# Designing a minibinder against a putative sigma factor

The target is a putative sigma factor from Clostridiaceae, or possibly one domain of it.

Target sequence: MKDYVKVQMMLDSYILWINDVKNLELEIELLKNDYDVKAVKFQERTGKTNKISIEVEDRLINKESKIEEYQNQRKINEINIAKIDNAVQILSEFEKEVIKLKYLISPTLSWKGIAYKLRAGTSTCRQAKIRAINKMIPLLCR

Starting binder sequence: SLLQAFATAGTTITNLADENDDGERIAKDLQKDFDKVIAGGLKAKDIRVFLKKFFRKAVEYPKKNN

This is the structural model for those sequences.
């Protein structure tokens, strides 16, 4: 039961991971195009160059550290997406369609909507989901 | 992240409500608390408290009813 719930929650996370990858790409782009660092040239009037250089260096280090943090999170999300994509490949065609419609598209469908689209009973669709998740457990859980 | 786990719980609550009458009952209870965390401004402390209850209710429920 715990592994079943774990796989189900991974499936529930799929669309959120997709969207987070896109958002992280945008956040990284904003940081790389931050004109405060590119356009600012400190005008030295007092000869306190070391203090200004330290402040500029700290901002660059913080920006680079934030970019790296976002790139790492993006990669984790991409790995999790790929794990689900791979696990789905072992399913029957009917099981793939049920999992896709319940979890992987935006917006997802209710069981009634899935049953209508696939021309099957709701119980048949739910049993296909149960079989699919159980098949995916060995691939997604340790 | 903590915010991703919270968003995932929201999706799980919706799907739990679509499963059966017992799932709908649990989902309604969890939805109240979920909405309170949003209304309170998504504070990390409130999210952690919610997620403890969520995992207990959503994970342990099938075992208790089998």
């Amino acid at each position: 039961m715990k592994d079943y719930v774990k796989v189900q929650m991974m499936l529930d996370s799929y669309i959120l991971w997709i969207n987070d990858v896109k958002n992280l790409e945008l956040e990284i782009e904003l940081l790389k195009n931050d004109y405060d660092v590119k356009a600012v040239k400190f005008q030295e009037r007092t000869g306190k160059t070391n203090k200004i250089s330290i402040e500029v260096e700290d901002r660059l280090i913080n920006k680079e550290s934030k970019i790296e943090e976002y790139q790492n999170q993006r990669k984790i999300n991409e790995i999790n997406i790929a794990k689900i994509d791979n696990a789905v490949q072992i399913l029957s065609e009917f099981e793939k369609e049920v999992i896709k419609l319940k979890y992987l598209i935006s917006p997802t469908l209710s069981w009634k909507g899935i049953a209508y689209k696939l021309r099957a009973g709701t119980s048949t669709c739910r049993q296909a989901k149960i079989r699919a998740i159980n098949k995916m457990i060995p691939l997604l859980c340790r | 992240s903590l915010l991703q786990a919270f968003a995932t719980a929201g999706t799980t609550i919706t799907n739990l409500a679509d499963e059966n009458d017992d799932g709908e009952r649990i989902a309604k209870d969890l939805q109240k608390d979920f909405d309170k965390v949003i209304a309170g401004g998504l504070k990390a402390k409130d999210i952690r408290v919610f997620l403890k209850k969520f995992f207990r209710k959503a994970v342990e429920y099938p075992k208790k009813n089998n």

Every structure and outcome described here is a computational prediction, and none is a measurement.

## Trial 1

Problem: The starting binder is the current lead. What do Q4H, N15E and E19L, all in helix 1, do to it?

Solution: The variant underperforms badly in silico. In the current lead, binder Gln4 and Asn15 hydrogen-bond to target Asp20 and Asp12 respectively, and binder Glu19 forms a salt bridge with target Lys129. The variant cannot be placed reliably on the target. Glutamate at position 15 may repel target Asp12, but the three mutations cannot be judged separately.

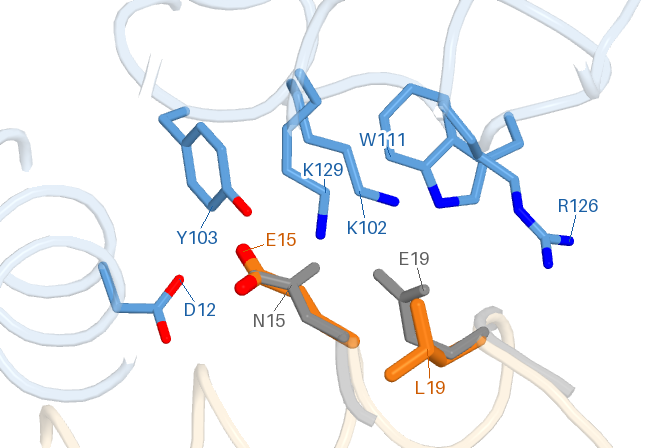
N15E and E19L are overlaid on the earlier pose near target Asp12 and Lys129, with old side chains gray, new ones orange and target residues blue. In every panel, a dashed line is a polar contact in that particular model; the text counts only contacts that most of the models share.

## Trial 2

Problem: How does N15W fare alone?

Solution: It also underperforms the current lead by a wide margin in silico, with no dependable binding pose. The small amide of binder Asn15 hydrogen-bonds to target Asp12, and a bulky indole probably cannot reproduce that geometry.

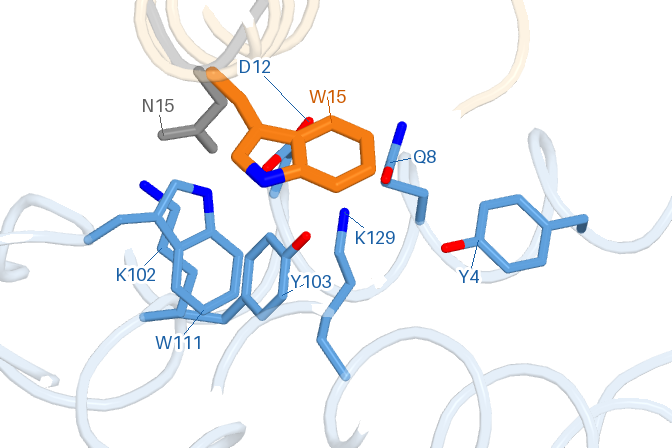
N15W is overlaid on the earlier pose near target Asp12, Tyr103 and Trp111.

## Trial 3

Problem: What follows from T11V and T14K in helix 1, together with K63E in helix 3?

Solution: This combination greatly outperforms the current lead in silico and replaces it. Binder Thr11 lay against target Asp12, while the similarly sized but nonpolar Val11 also reaches target Leu16. Binder positions 14 and 63 had no consistent partners. Now Lys14 brushes target Thr108, and Glu63 rests against target Lys2.

Elsewhere, binder Glu19 gains a salt bridge to target Arg126, and binder Pro62 loses its packing against target Met1. Better hydrophobic contact and charge matching may both help, though no mutation can be credited alone.

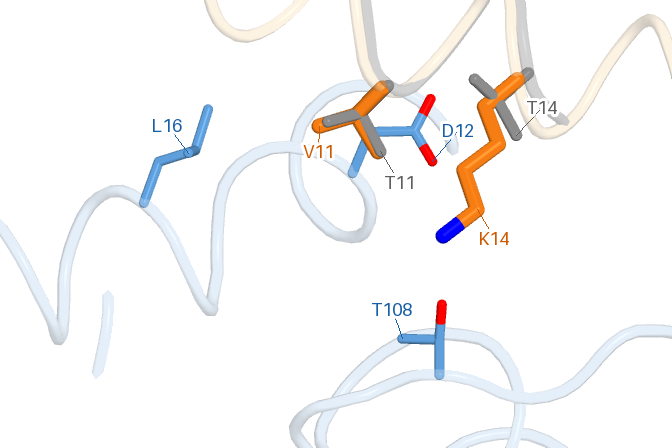
T11V and T14K appear with target Asp12, Leu16 and Thr108.

## Trial 4

Problem: With those three mutations carried forward, what do T12N, D18W and E63W do?

Solution: The result underperforms heavily in silico. In the current lead, binder Asp18 forms a salt bridge with target Lys102, lies against Ser110 and hydrogen-bonds to the backbone of Trp111. Binder Thr12 hydrogen-bonds to target Asp12, and binder Glu63 meets target Lys2. The variant's placement is uncertain, and losing the carboxylate at position 18 is one plausible cause.

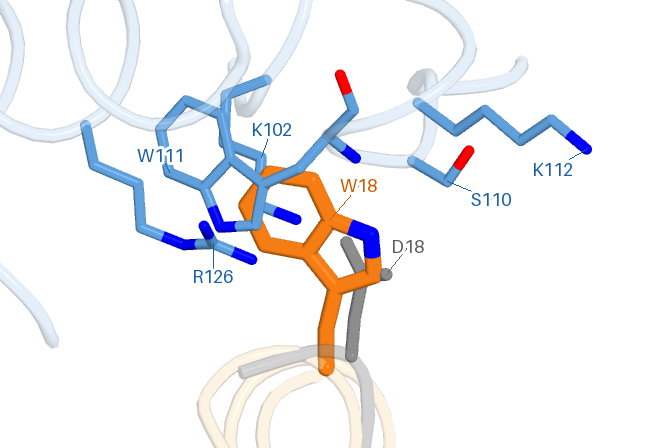
D18W is superimposed on the earlier pose beside target Lys102, Ser110 and Trp111.

## Trial 5

Problem: How does the binder respond to three aromatic mutations, T8F and V11Y in helix 1 and V59W in helix 3?

Solution: In silico, it underperforms severely. The original side chains are compact: binder Thr8 hydrogen-bonds to target Ser13, Val11 contacts target Asp12 and Leu16, and Val59 contacts target Met1 and Val5. Large rings may crowd these sites, although no trustworthy pose emerges to show it.

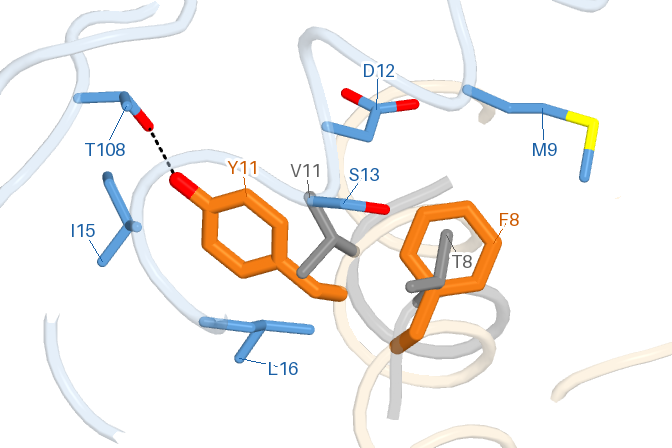
T8F and V11Y are shown with target Asp12, Ser13 and Leu16.

## Trial 6

Problem: What happens with T8F by itself?

Solution: This single mutation is enough to underperform by far in silico, again without a reliable pose. Phenylalanine lacks the hydroxyl of binder Thr8 and is much larger. The cause could be a lost hydrogen bond to target Ser13, crowding, or both.

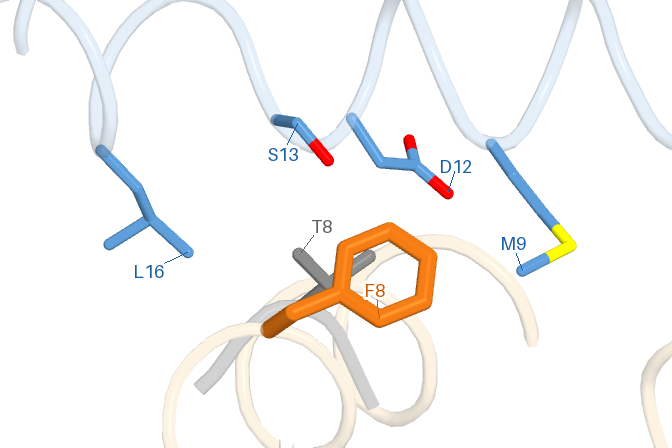
T8F is drawn among target Met9, Asp12, Ser13 and Leu16.

## Trial 7

Problem: Tyrosine carries both a ring and a hydroxyl. How does T8Y do alongside T12R?

Solution: The pair strongly underperforms in silico. Binder Tyr8 lies against target Met9 and Asp12 without the hydrogen bond to Ser13. Binder Arg12 replaces threonine's hydrogen bond to target Asp12 with a salt bridge. Further along, binder Glu19 loses its hydrogen bond to target Trp111 and its salt bridge to Arg126, suggesting that the larger side chains disturb how helix 1 sits.

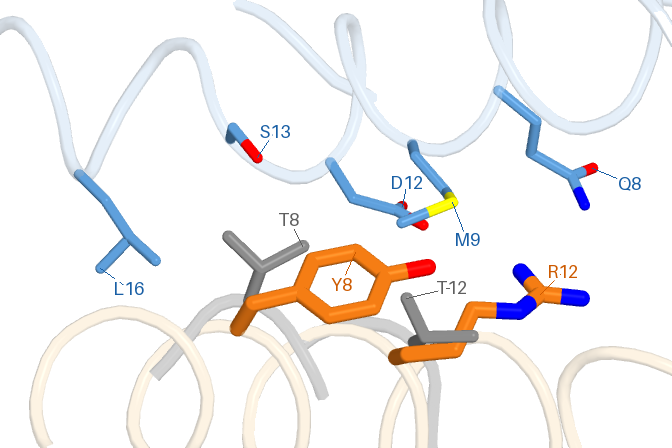
T8Y and T12R appear beside target Met9, Asp12 and Ser13.

## Trial 8

Problem: What is the effect of A7L and D18Q in helix 1, plus N66W in the terminal loop?

Solution: They leave the design underperforming by a large margin in silico. Binder Leu7 only grazes target Leu16, as alanine did, and position 66 trades a light touch on target Tyr4 for light touches on Gln8 and Arg126.

Binder Gln18 still meets target Ser110, but it hydrogen-bonds to Lys102 in place of the salt bridge and loses the Trp111 backbone bond. Binder Glu19 also loses a backbone hydrogen bond with target Arg126. The missing charge at position 18 is a likely contributor.

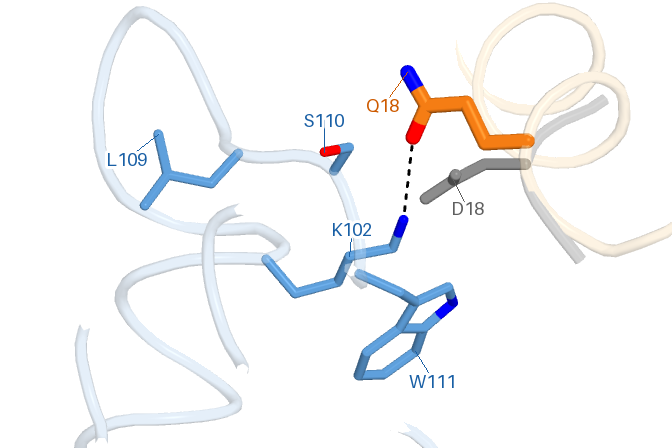
D18Q is shown with target Lys102, Ser110 and Trp111.

## Trial 9

Problem: Q4M, D18E and V59I all preserve charge. How does this variant compare?

Solution: It underperforms the current lead in silico. Binder Met4 exchanges glutamine's hydrogen bond for packing against target Leu16, Trp17 and Asp20. Binder Glu18 keeps the salt bridge to target Lys102 and adds a backbone hydrogen bond with Arg126, but gives up Ser110 and Trp111. Binder Ile59 merely skims target Val5, whereas valine packed against both Met1 and Val5. The losses at positions 18 and 59 may outweigh the gains.

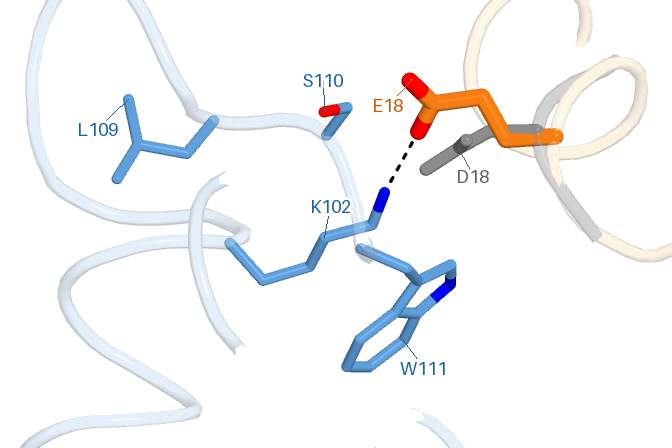
D18E is drawn next to target Lys102, Ser110 and Trp111.

## Trial 10

Problem: What does shortening an acidic side chain in helix 1 with E19D do?

Solution: The variant roughly matches the current lead in silico and is not kept. Binder Asp19 retains the hydrogen bond to target Trp111, but loses the salt bridges to Arg126 and Lys129 and the backbone bond with Arg126. Binder Lys14 gains a hydrogen bond to target Thr108. Either that compensates, or the lost contacts contribute little.

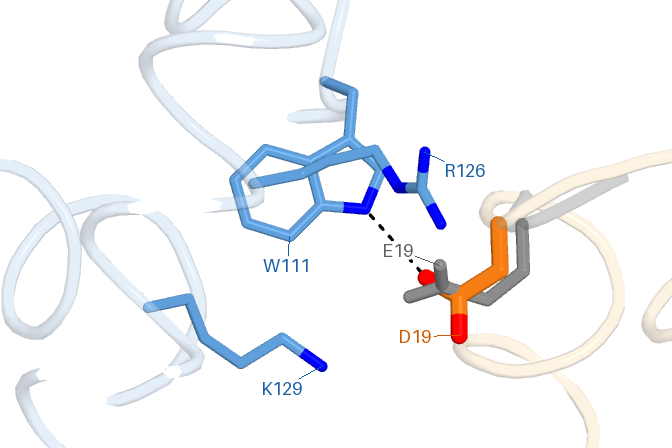
E19D appears with target Trp111, Arg126 and Lys129.

## Trial 11

Problem: How does Q4I, near the start of helix 1, fare?

Solution: It outperforms in silico and becomes the current lead. Binder Gln4 hydrogen-bonded to target Asp20, whereas Ile4 packs against both Asp20 and Trp17. Binder Ala7 and Thr8 gain packing against target Leu16 and Asp12 respectively, while binder Val11 loses target Leu16. Nonpolar packing seems to serve this end of the helix better than the hydrogen bond did.

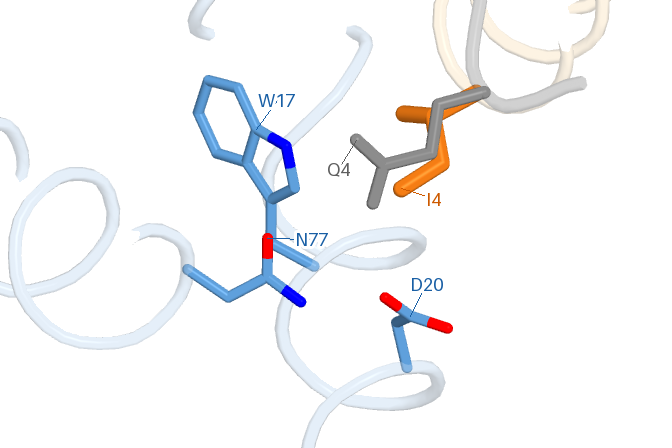
Q4I is shown near target Trp17, Asp20 and Asn77.

## Trial 12

Problem: With Ile4 now in the binder, what comes of V11N, V59S and P62L?

Solution: Together they underperform in silico. Binder Asn11 keeps valine's contact with target Asp12 and adds a hydrogen bond to its backbone. Binder Ser59 loses target Met1 and scarcely reaches Val5, while Leu62 meets target Tyr4 and Val5 in place of proline's Met1 and Tyr4. Binder Thr8, Thr12 and Asp18 gain some packing, but perhaps too little to offset making both valines polar.

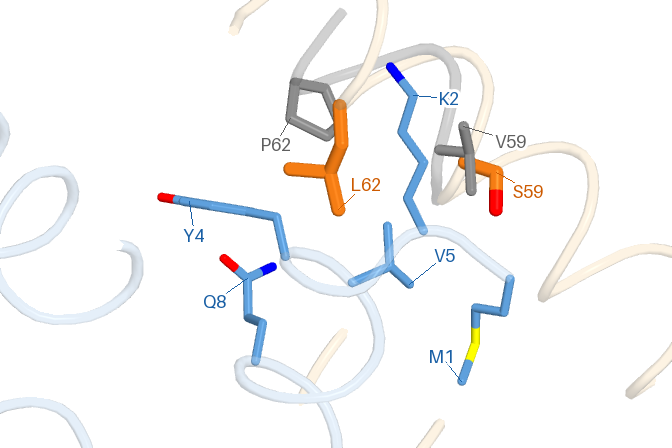
P62L and V59S appear with target Met1, Tyr4 and Val5.

## Trial 13

Problem: Where do A7Y, T12K and N66L leave the design?

Solution: It underperforms sharply in silico. Binder Tyr7 contacts target Leu16, as alanine did. Binder Lys12 lies against target Met9 and, despite its positive charge, does not replace threonine's hydrogen bond to target Asp12. Binder Asn66 rested on target Ile130, whereas Leu66 just brushes target Tyr4. Binder Thr8 gains packing against target Ser13, but the lost hydrogen bond may matter more.

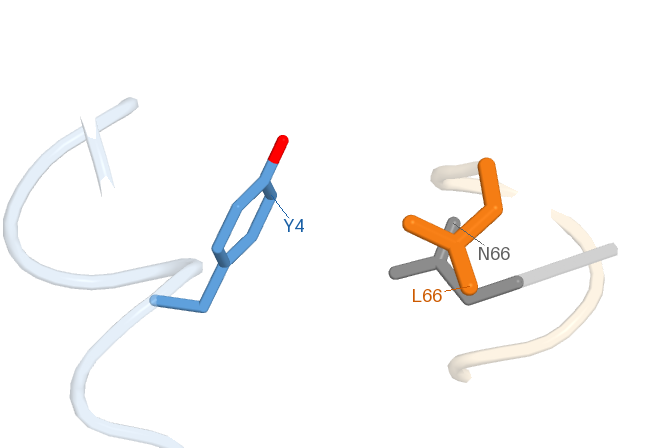
N66L is drawn near target Tyr4, with the old binder overlaid on the new pose.

## Trial 14

Problem: What if T12K is combined instead with D18N and, in helix 3, A58W?

Solution: This variant also greatly underperforms in silico, and its pose is unresolved. It removes the binder threonine that bonds to target Asp12 and the charge that pairs with target Lys102. It also puts a large ring where binder Ala58 lightly touched target Val5. Any of these could be responsible.

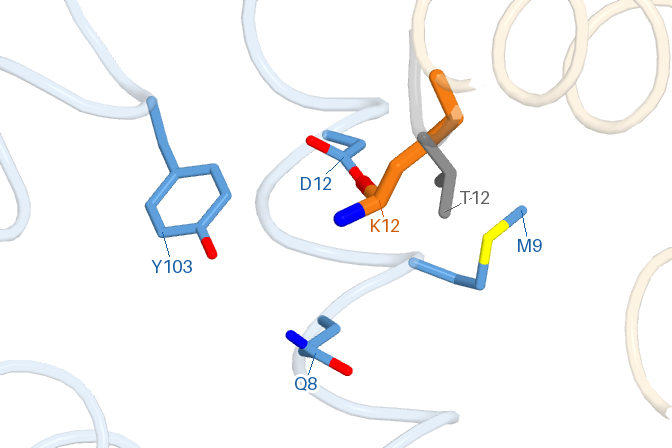
T12K is shown among target Gln8, Met9, Asp12 and Tyr103.

## Trial 15

Problem: How does helix 1 respond to I4W, N15Y and E19R?

Solution: In silico the design underperforms by far, with no credible placement. Larger residues replace binder Ile4, which sat against target Trp17 and Asp20, and Asn15, which bonded to target Asp12. Binder Glu19 contacted target Trp111 and paired with Arg126 and Lys129, so arginine there may add charge repulsion to any crowding.

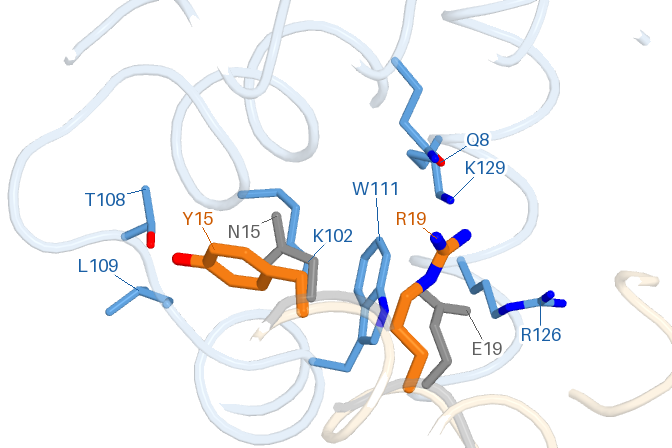
E19R and N15Y are overlaid on the earlier pose near target Trp111, Arg126 and Lys129.

## Trial 16

Problem: What does D18I do alone?

Solution: It underperforms drastically in silico and yields no reliable pose. An isoleucine side chain can neither pair with target Lys102 nor hydrogen-bond to the Trp111 backbone. Every variant that replaces binder Asp18 has fared worse, which suggests that this site favors a short, negatively charged side chain.

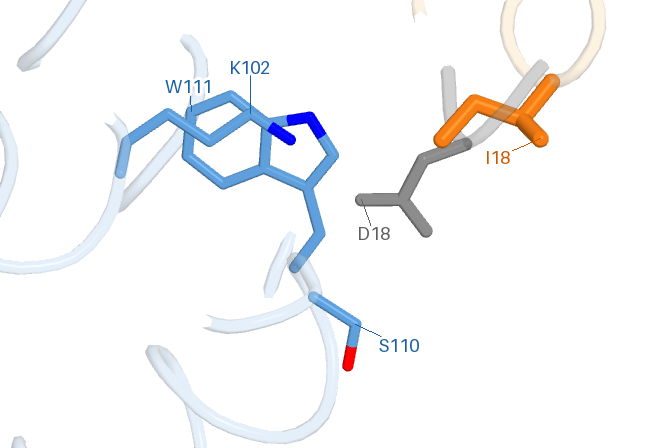
D18I is superimposed on the earlier pose with target Lys102, Ser110 and Trp111.

## Trial 17

Problem: What results from two smaller side chains in helix 3, through F54V and P62A?

Solution: The pair outperforms the current lead in silico and is carried forward. Binder Phe54 packed against target Met9, which Val54 only grazes, and Ala62 keeps proline's contacts with target Met1 and Tyr4.

Binder Ala58 and Thr8 gain packing against target Val5 and Ser13 respectively, and Lys14 gains a hydrogen bond to target Thr108. Binder Phe55 leaves target Met9, and Val59 leaves target Met1. Alanine suits a helix better than proline and may help helix 3 settle, but either mutation could account for the gain.

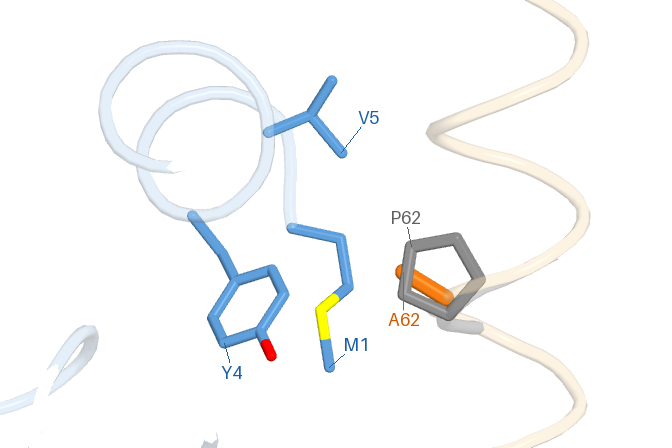
P62A appears with target Met1, Tyr4 and Val5.

## Trial 18

Problem: How does I4M fare when paired with D29K in helix 2?

Solution: The variant is about level in silico, so the current lead stays. Binder Ile4 now packs only against target Asp20, while Met4 also reaches Leu16 and Trp17. However, binder Ala7 loses its packing against target Leu16, as does Thr8 against target Asp12 and Ser13, which may cancel the gain. Neither residue at binder position 29 consistently touches the target.

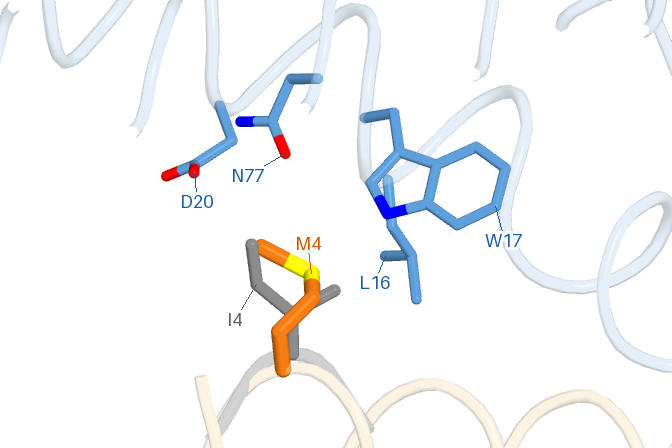
I4M is shown with target Leu16, Trp17 and Asp20.

## Trial 19

Problem: What about I4M with E24R in helix 2 and K57E in helix 3?

Solution: Performance in silico is essentially unchanged, and the mutations are not kept. Binder Met4 again spans target Leu16, Trp17 and Asp20, with the same losses at binder Ala7 and Thr8. Binder positions 24 and 57 have no lasting target contact before or after, which may explain why reversing their charges is tolerated.

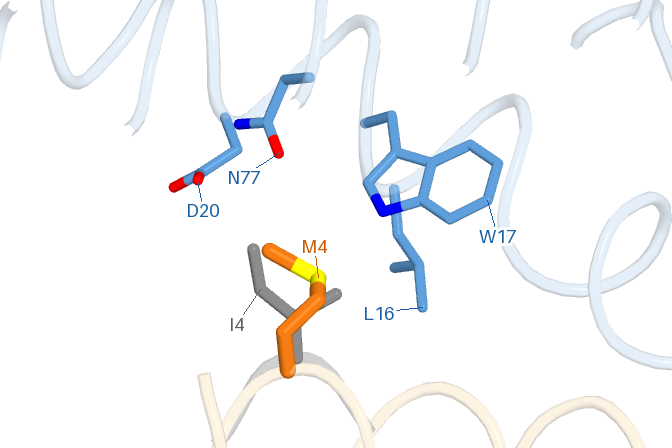
I4M is drawn beside target Leu16, Trp17, Asp20 and Asn77.

## The best design and what the target favors

The best design comes from trial 17. It carries Q4I, T11V, T14K, F54V, P62A and K63E, far outperforms the starting binder in silico, and has a confidently predicted interface.

Final binder sequence: SLLIAFATAGVTIKNLADENDDGERIAKDLQKDFDKVIAGGLKAKDIRVFLKKVFRKAVEYAEKNN

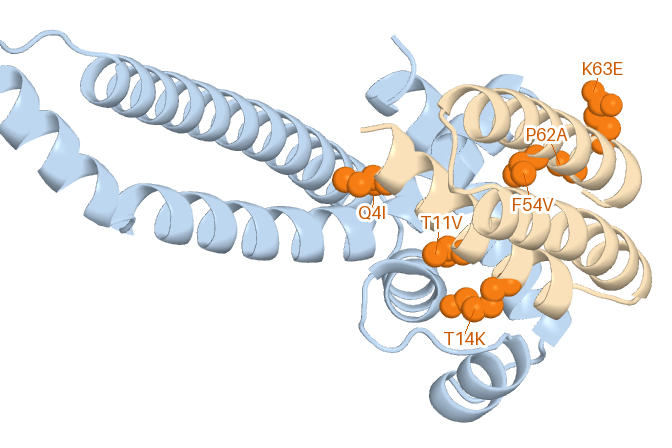
The whole complex shows the target in pale blue and the binder in pale orange, with side chains that differ from the start as orange spheres.

The predictions favor short polar side chains along helix 1 of the binder. Thr8 hydrogen-bonds to target Ser13, Thr12 and Asn15 bond to target Asp12, and Asp18 engages target Lys102, Ser110 and the Trp111 backbone. Single mutations support the importance of positions 8, 15 and 18, while the case for Thr12 rests on combinations. At binder position 19, either acidic residue keeps the hydrogen bond to target Trp111.

Around these, the predictions favor nonpolar residues of modest size. At binder position 4, isoleucine does better than glutamine, and methionine appears comparable to isoleucine. Binder Ala7 and Val11 sit against target Leu16 and Asp12. In helix 3, binder Phe55, Ala58, Val59 and Ala62 cover the target's N-terminal stretch from Met1 to Lys6, joined by Glu63 and the loop residue Asn66. Binder Lys14 adds a hydrogen bond to target Thr108, though its separate value is untested.

The predictions argue against large aromatic rings at binder positions 8 and 15 and against replacing Asp18. With less certainty, they also disfavor long basic residues at position 12, a positive charge at 19, and polar replacements for the valines at 11 and 59. A new salt bridge or extra packing need not improve predicted binding when existing contacts are lost in exchange.